# Designing a minibinder against ribonucleotide reductase subunit alpha

The target is the alpha subunit of an Alteromonadales ribonucleotide reductase, the enzyme that supplies the building blocks of DNA. The sequence used here may represent a single domain. The site is broad, spreading over strands, helices and loops.

Target sequence: MSKFQELLTMSRYQPEPVKLLMLFTKANVESASNDVNKGFIEPVMCVDKLPNELSDYEALCKEADVINPDWDLVFLTSINADVDSSIIDKSMKSMVSDVQTGKNTSMYVVLDRQDNLVELVGS

The starting binder has 64 residues: MIRIERSEDDGITMVTITDGDDRRRLFVGPPVEVSWRPRSEKEREELERAFFGSDELLARLRRQ

Folding the sequences together gives this model.
């Protein structure tokens, strides 16, 4: 089962409407050992979508590639759909800050381009 | 008409490009060192708690 599709399905069944926030990041691997990648990550772009504006992960990835194909990992979370654009902008900045500082990353689902779950590992 | 707006907080730049109804948010920030690995299947309850849990983003914004 697609992990992205599972999240979409759960989003549609939430008691209050939600909006998905998706932060695309570039990950540069310096070394890999025992299935753990070590390297650098940087933010690229973030999109907000209602669940009915999304179809599947392949379509999302193609849309992101039109804007900028230079990304490797997507950080996903959700927010109440009934917020204005200023709150969305602040939420996106907060997501980038969480990635940059390594704080609160447990509230994000991380996927690679192949719709596989990824987890960040402590140093 | 295309509008480009730029804001910067804590060394992170957000560039918003508005073209009619299309709004894109691009980010420029320093690369940070991380480690990551593939994760095995999560249970549905774990995913739901992580993804839809406490409105933590909103709570932090309200505290500012």
């Amino acid at each position: 089962m697609s992990k992205f599709q599972e999240l979409l399905t759960m989003s549609r069944y939430q008691p209050e409407p939600v909006k998905l926030l998706m932060l695309f990041t570039k990950a540069n691997v310096e070394s890999a050992s025992n299935d753990v990648n070590k390297g650098f990550i940087e933010p690229v772009m973030c999109v907000d979508k209602l669940p009915n504006e999304l179809s599947d992960y392949e379509a999302l990835c193609k849309e992101a590639d039109v804007i900028n194909p230079d990304w490797d990992l997507v950080f996903l979370t959700s927010i109440n759909a009934d917020v204005d654009s200023s709150i969305i902008d602040k939420s996106m900045k907060s997501m980038v800050s969480d990635v940059q500082t390594g704080k609160n990353t447990s509230m994000y689902v991380v996927l690679d381009r192949q719709d596989n779950l990824v987890e960040l590992v402590g140093s | 008409m295309i509008r480009i707006e730029r804001s910067e907080d804590d060394g992170i730049t957000m560039v918003t490009i508005t073209d009619g109804d299309d709004r894109r948010r691009l980010f420029v920030g320093p690369p940070v060192e991380v480690s990551w690995r593939p994760r095995s299947e999560k249970e549905r309850e774990e995913l739901e708690r992580a993804f839809f849990g406490s409105d933590e983003l909103l709570a932090r914004l309200r505290r500012q």

All structures and rankings here come from prediction, not from measurements of binding. Each step mutates the parent sequence, meaning the best design so far, and is compared with it. Mutations always refer to the binder, and the contact partners named belong to the target.

## The strand pairings and the second helix

Step 1 makes R25K/L26R/L57F/L61Y. On binder strand 3, Arg25 pairs its backbone with target Cys46 and forms salt bridges to Asp48 and Asp89, while Leu26 grazes target Val44. On helix 2, Leu57 meets target Met107, and Leu61 meets target Lys90 and Ser91. The design ranks far lower. It cannot be placed reliably on the target, so no contacts identify the cause.

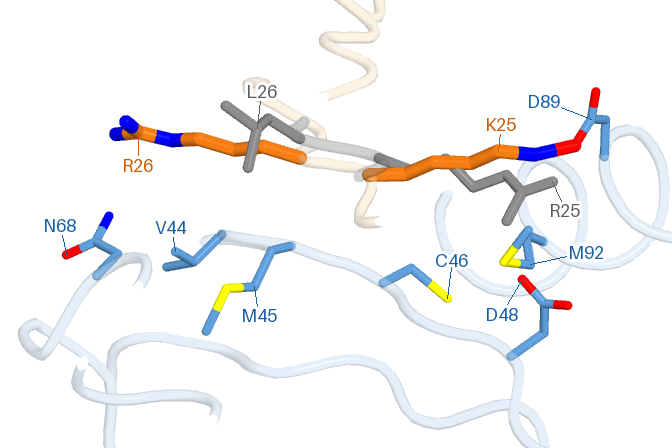
R25K/L26R near target Cys46, Asp48 and Asp89, with old side chains in gray, new ones in orange and target residues in blue. The close-ups each come from a single predicted structure, whose polar contacts are dashed; some don't hold up in repeat predictions, and the text doesn't count them.

Step 2, P31I/L58P, changes a loop proline resting on target Phe40 and a helix 2 leucine brushing target Val83 and Ile87. This also ranks far lower, with no dependable model of the complex. Proline may break the helix, or the loop may need the rigidity it has lost.

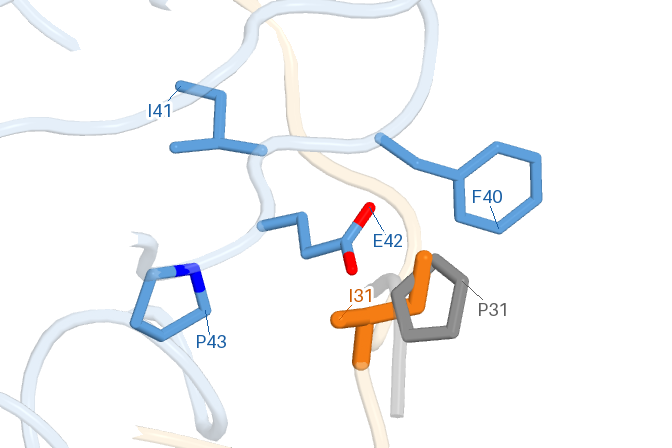
P31I beside target Phe40, Ile41 and Glu42.

Step 3 introduces R44P/E56K/L58F/R60E. Arg44 touches target Met10, Glu56 touches target Met107, Leu58 makes only light contact, and Arg60 bonds to target Ser94 and Asp98. The ranking is about level, and the parent sequence stays. Phe58 settles against target Thr77, Ile79 and Met95, while Lys56 and Glu60 have no lasting partners. Added packing may offset the lost polar contacts.

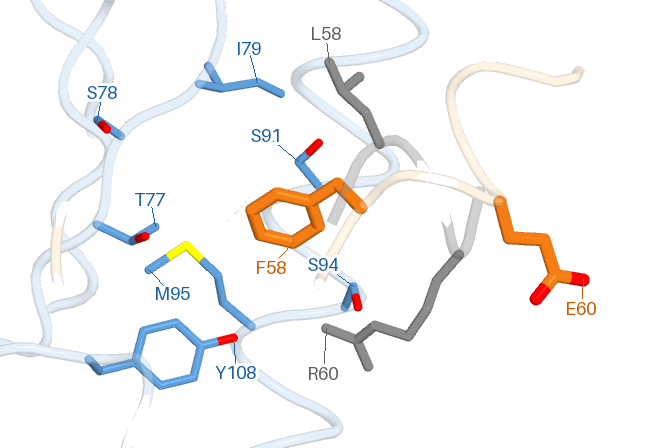
L58F/R60E with target Thr77, Ile79, Ser94 and Met95.

In step 4, D9E/S35E alters Asp9, which forms a salt bridge to target Lys93, and Ser35, whose backbone pairs with target Val121. The result ranks lower. Both interactions survive, and Glu35 also reaches target Lys38, so the contacts do not explain the drop.

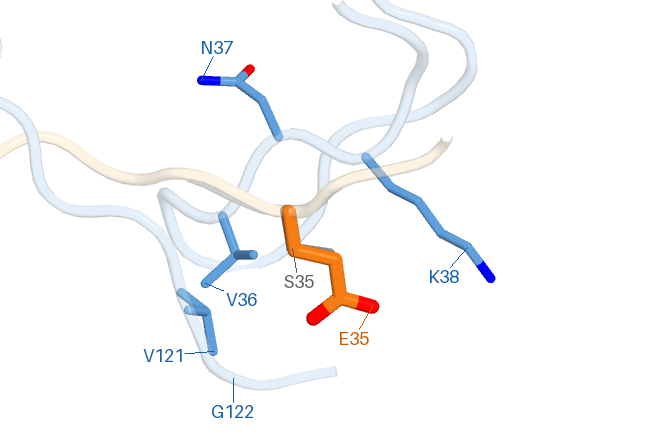
S35E near target Lys38 and Val121.

Step 5 brings F27V/V34A/E48Y/L61V. Phe27 on strand 3 covers a patch including target Pro43, Met45, Met92 and Val96. Val34 touches target Ile41, Glu48 on helix 1 touches target Met10, and Leu61 lies against target Lys90 and Ser91. This combination ranks higher and becomes the parent sequence.

Tyr48 now lies along target Glu6, Leu7, Met10 and Val109 and hydrogen-bonds to the backbone of Lys3. Val27 and Ala34 retain their backbone pairing, and Val61 adds target Ile87. An aromatic ring plausibly suits the largely nonpolar surface facing position 48 better than a carboxylate, although no single mutation can be credited.

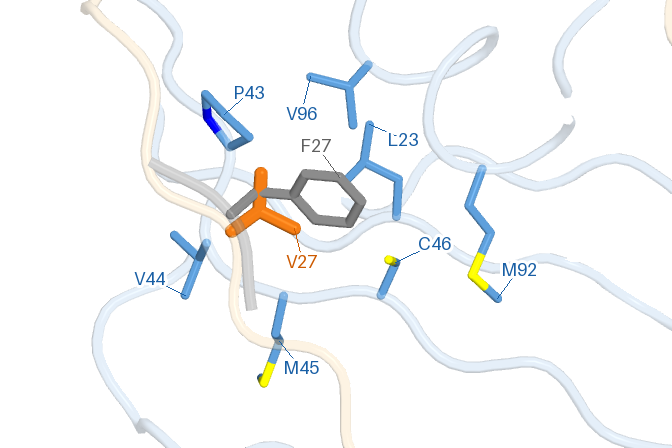
F27V among target Pro43, Met45, Met92 and Val96.

Step 6, R24L/R25Y, replaces the strand 3 arginines that touch target Ile67 and form salt bridges to Asp48 and Asp89, respectively. The variant ranks higher, and both mutations are carried forward. Leu24 keeps the Ile67 contact. Tyr25 retains backbone pairing with target Cys46, rests against Met92 and hydrogen-bonds to Asp89. Nonpolar packing with a neutral hydrogen bond may serve this edge better than charged groups, which are costly to remove from water.

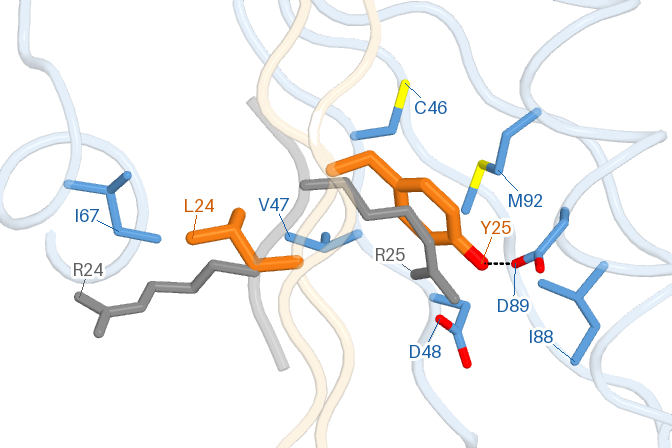
R24L/R25Y with target Cys46, Ile67, Asp89 and Met92.

## The fourth strand and the first helix

Step 7 is P30N/P38K. The backbone of Pro30 hydrogen-bonds to target Gln100, and Pro38 touches target Asp35. The pair ranks lower. Asn30 preserves the hydrogen bond, while Lys38 shifts to target Asn116. The prolines may help by restraining the backbone around strand 4.

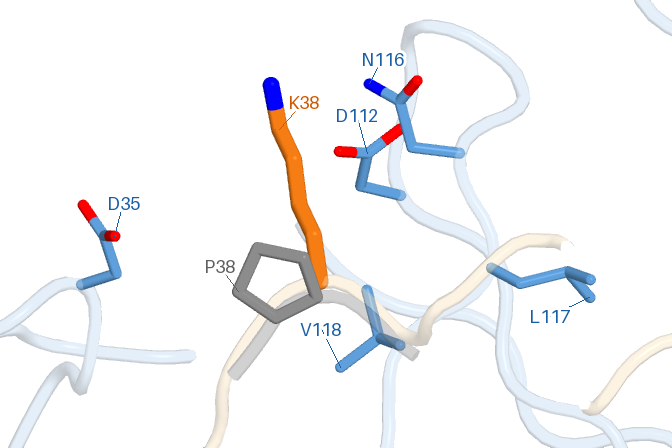
P38K near target Asp35 and Asn116.

In step 8, S35A/Y48F removes hydroxyls from Ser35, paired with target Val121, and Tyr48, bonded to the backbone of target Lys3. The design ranks about the same and is not kept. Ala35 maintains the pairing, and Phe48 covers the same patch as tyrosine, plus target Leu117. This suggests that the ring matters more than its hydrogen bond.

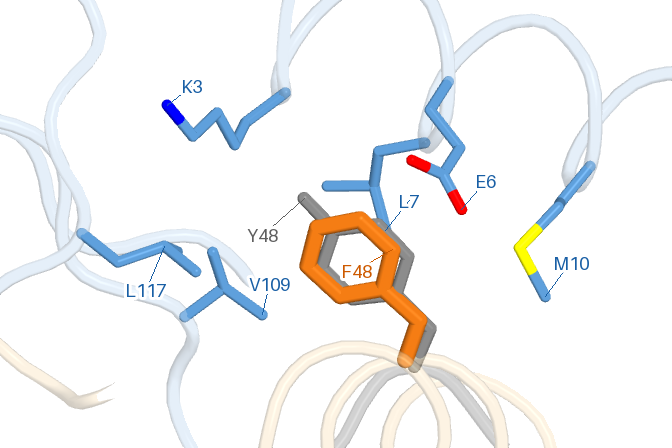
Y48F against target Lys3, Leu7, Met10 and Val109.

Step 9 makes A34S/F51H. Ala34 touches target Ile41, and Phe51 on helix 1 sits among target Leu7, Leu20, Leu76, Thr77, Ser78 and Val109. The outcome is a far lower rank. Ser34 keeps its contacts, but His51 retains only Thr77 and adds a hydrogen bond to the backbone of target Met107. A polar ring in this hydrophobic pocket is the likelier problem, though serine may contribute.

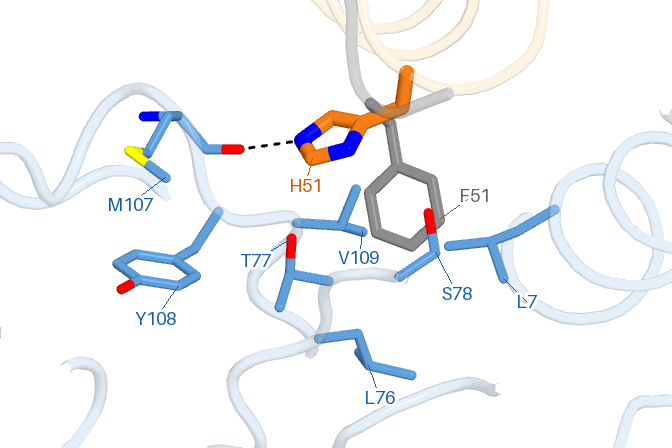
F51H among target Leu7, Thr77, Met107 and Val109.

Step 10 combines R39Y/Y48E. Loop residue Arg39 pairs its backbone with target Leu117 and forms a salt bridge to Glu119, while Tyr48 covers the patch around target Leu7. This version ranks lower. Tyr39 keeps the pairing without the salt bridge, and Glu48 touches only target Met10. Either loss could account for the result.

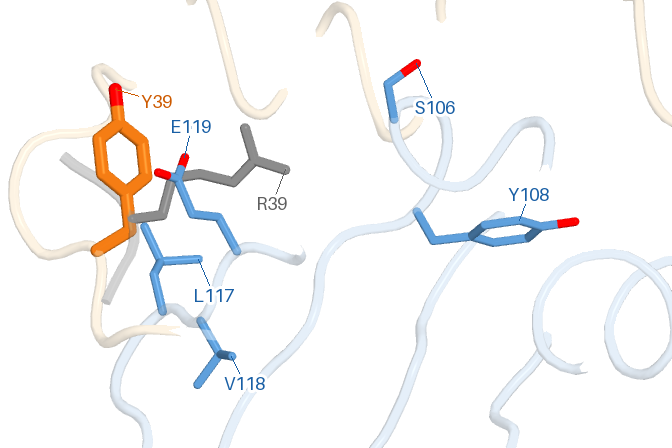
R39Y beside target Leu117, Val118 and Glu119.

Step 11 applies S7E/Y25Q/S35T/E43L. Ser7 brushes target Lys93, Tyr25 lies against target Cys46, Asp89 and Met92, Ser35 pairs with target Val121, and Glu43 sits near the similarly charged target Glu119. Together they rank lower. Glu7 gains a salt bridge to Lys93, and Gln25 still hydrogen-bonds to Asp89 but no longer packs against it. Losing the ring may matter, though binder Ile12 and Tyr48 also lose interactions.

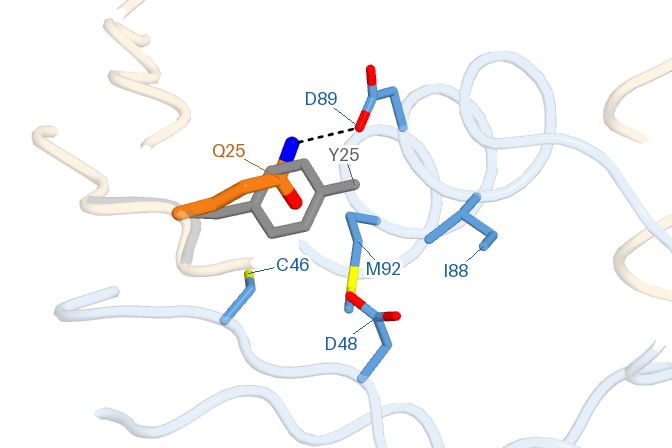
Y25Q with target Cys46, Asp89 and Met92.

Step 12 is G29A/E33R/P38D/R62L. Gly29 skims target Glu42, Pro43 and Gln100, Glu33 touches target Phe40, Pro38 touches target Asp35, and Arg62 has no regular partner. The rank is essentially unchanged, so the parent sequence stands. Ala29 meets target Pro43 and Arg33 forms a salt bridge to target Glu30, but Asp38 approaches target Asp112. Gains and repulsion may cancel.

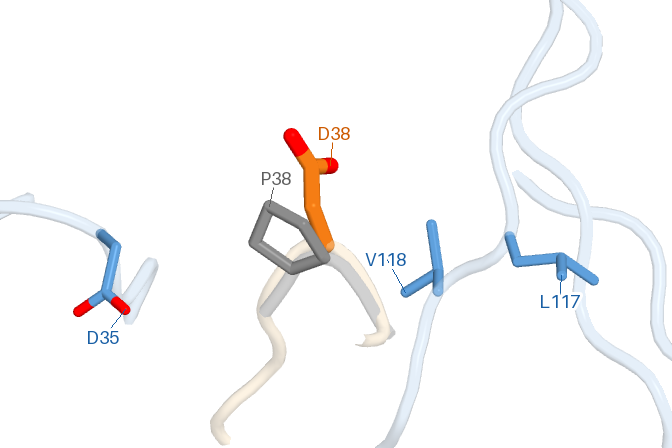
P38D near target Asp35, Leu117 and Val118.

Step 13, F51L/F52L, changes neighboring rings on helix 1. Phe51 occupies the hydrophobic pocket around target Leu76, and Phe52 lies along target Leu7, Met10, Ser11, Gln14 and Ser78. The double mutant ranks higher and takes over as the parent sequence.

Leu51 contacts target Thr77, Tyr108 and Val109, with a backbone hydrogen bond to Ser78. Leu52 keeps most of the old contacts, and binder Glu45 and Arg49 now reach target Met10. Smaller nonpolar side chains may let the helix seat more comfortably.

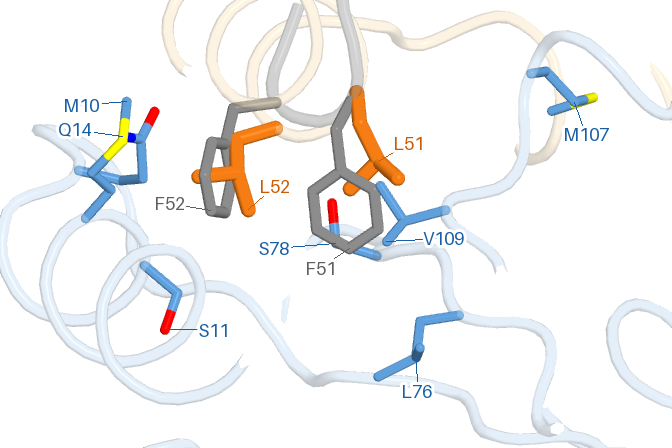
F51L/F52L with target Met10, Gln14, Ser78 and Val109.

Step 14 makes S35R/L51A, altering the serine paired with target Val121 and the leucine against target Thr77, Tyr108 and Val109. It ranks on a par with the parent sequence, which is retained. Arg35 adds packing but approaches the positive target Lys38. Ala51 loses its packing, yet its backbone hydrogen-bonds to target Thr77 and Ser78. Bulk at position 51 therefore seems dispensable.

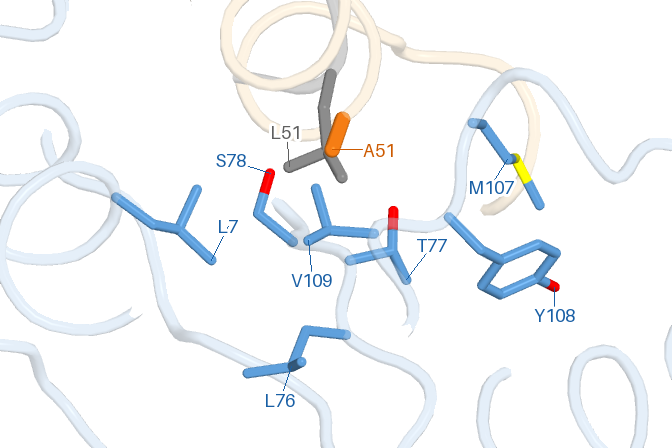
L51A beside target Thr77, Ser78 and Val109.

## The loops and the flanking contacts

In step 15, R39K/E56S replaces Arg39, which lies along target Leu117, Val118 and Glu119, and Glu56, which grazes target Asn104. The design ranks lower. Lys39 keeps the same contacts, including the salt bridge, and Ser56 brushes target Met107. Arginine's broader charged group may fit better, but the contacts offer no clear explanation.

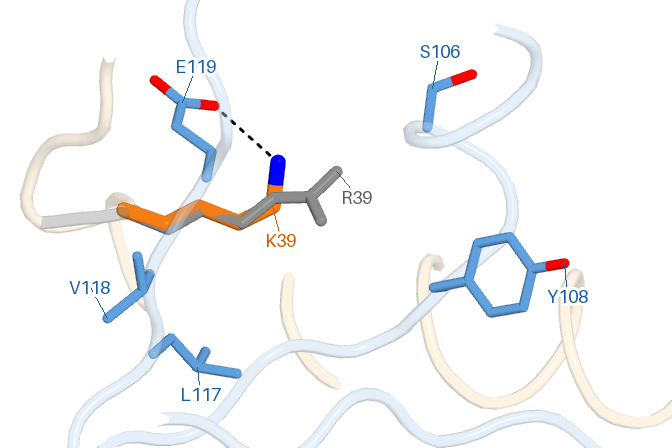
R39K alongside target Leu117 and Glu119.

Step 16 introduces R23K/V61H. Arg23 forms a salt bridge to target Asp89, and Val61 rests on target Ile87, Lys90 and Ser91. A lower rank follows. Lys23 keeps the bridge and His61 adds hydrogen bonds to Ser91, but binder Leu57 and Leu58 lose contact with target Ser91 and Ile79, respectively. The larger histidine may displace helix 2.

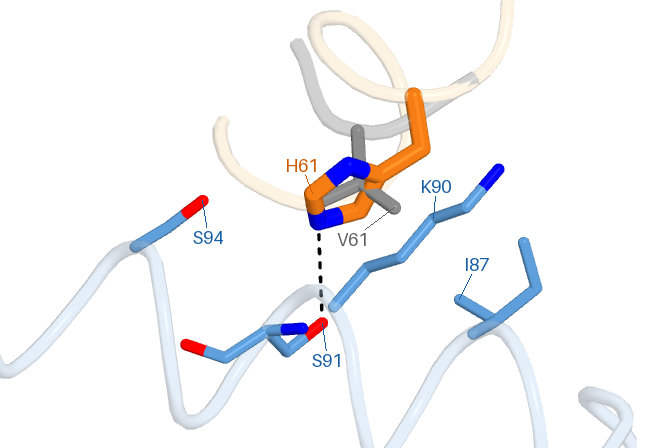
V61H against target Ile87, Lys90 and Ser91.

Step 17, L24V/W36F, shrinks Leu24, next to target Ile67, and Trp36, lodged in a hydrophobic pocket beside strand 4. The ranking holds roughly steady, and neither mutation is adopted. Val24 still meets Ile67. Phe36 loses target Gly39, Ile41 and Leu73 but keeps Ala27, Val29, Val118 and Leu120, so a smaller ring appears sufficient.

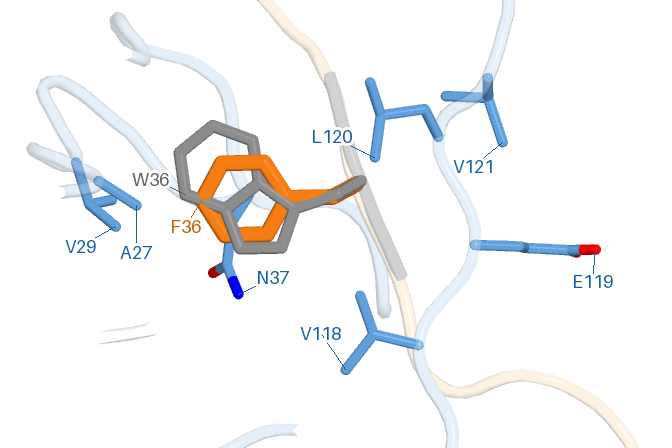
W36F among target Ala27, Val29, Val118 and Leu120.

Step 18 is P31N/V32M. Pro31 touches target Phe40 and Glu42, while Val32 pairs with target Ile41 and touches Gln100. The variant ranks lower. Those contacts persist, and Met32 adds packing with target Ile41 and Val99. Any cost may lie in backbone shape, since proline stiffens loops and valine favors strands.

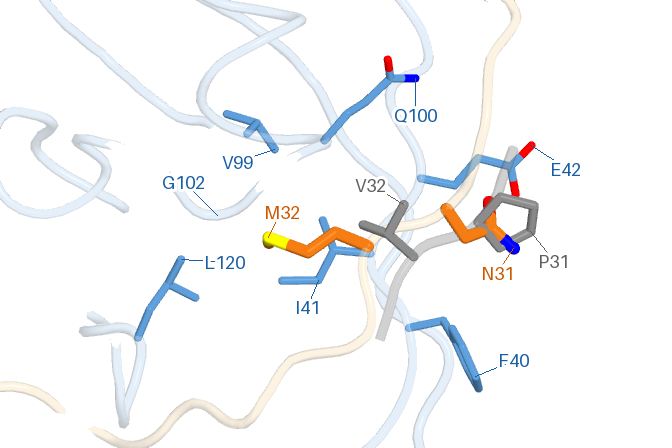
P31N/V32M near target Phe40, Ile41, Val99 and Gln100.

Step 19 makes G29L/E56H. Both original residues make only glancing contact, Gly29 near target Pro43 and Gln100, and Glu56 near target Asn104. This design ranks far lower. Leu29 now touches Gln100 and His56 touches target Met107, which does not explain the fall. The loop may accommodate glycine or alanine but not leucine, although His56 cannot be excluded as a cause.

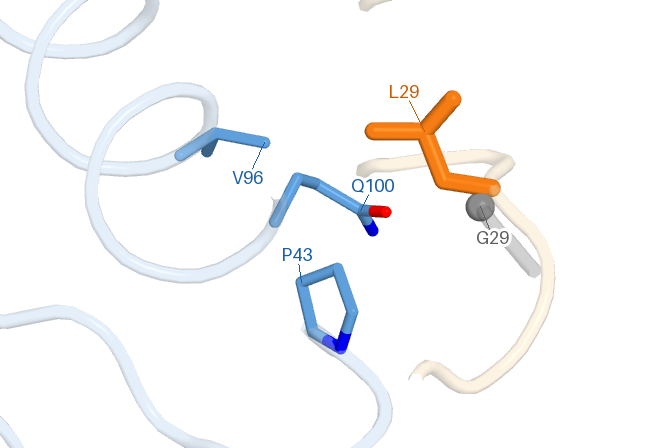
G29L with target Pro43, Val96 and Gln100.

## The whole interface

The best design comes from step 13 and ranks far higher than the starting binder. It carries R24L/R25Y/F27V/V34A/E48Y/F51L/F52L/L61V, accumulated in steps 5, 6 and 13.

Final sequence: MIRIERSEDDGITMVTITDGDDRLYLVVGPPVEASWRPRSEKEREELYRALLGSDELLARVRRQ

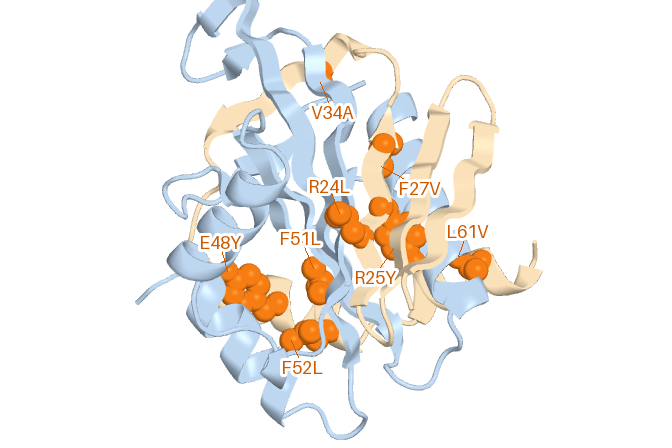
The final complex, with the target in pale blue, the binder in pale orange and side chains that differ from the start as orange spheres.

The predictions favor a binder that combines backbone pairing with well-fitted nonpolar side chains. Binder positions 25 and 27 pair with target Cys46 and Val44, while strand 4 and the following loop pair with target segments Asn37 to Ile41 and Leu117 to Val121. Along this framework, the preferred residues are leucine or valine at 24, tyrosine at 25, valine at 27 and 32, alanine at 34, an aromatic ring at 36, and arginine at 39 facing target Glu119.

On the binder's helices, the models favor an aromatic ring at 48 over target Leu7 and Met10, leucine or alanine at 51, leucine at 52, and a compact valine at 61.

Because the mutations come in groups, the cautions are inferences too. The predictions argue against histidine at 51, large rings at 61, a bulky residue at 29, proline at 58, and replacing the loop prolines at 30 and 31. They also suggest that an extra salt bridge or hydrogen bond is a poor trade when it comes at the expense of packing.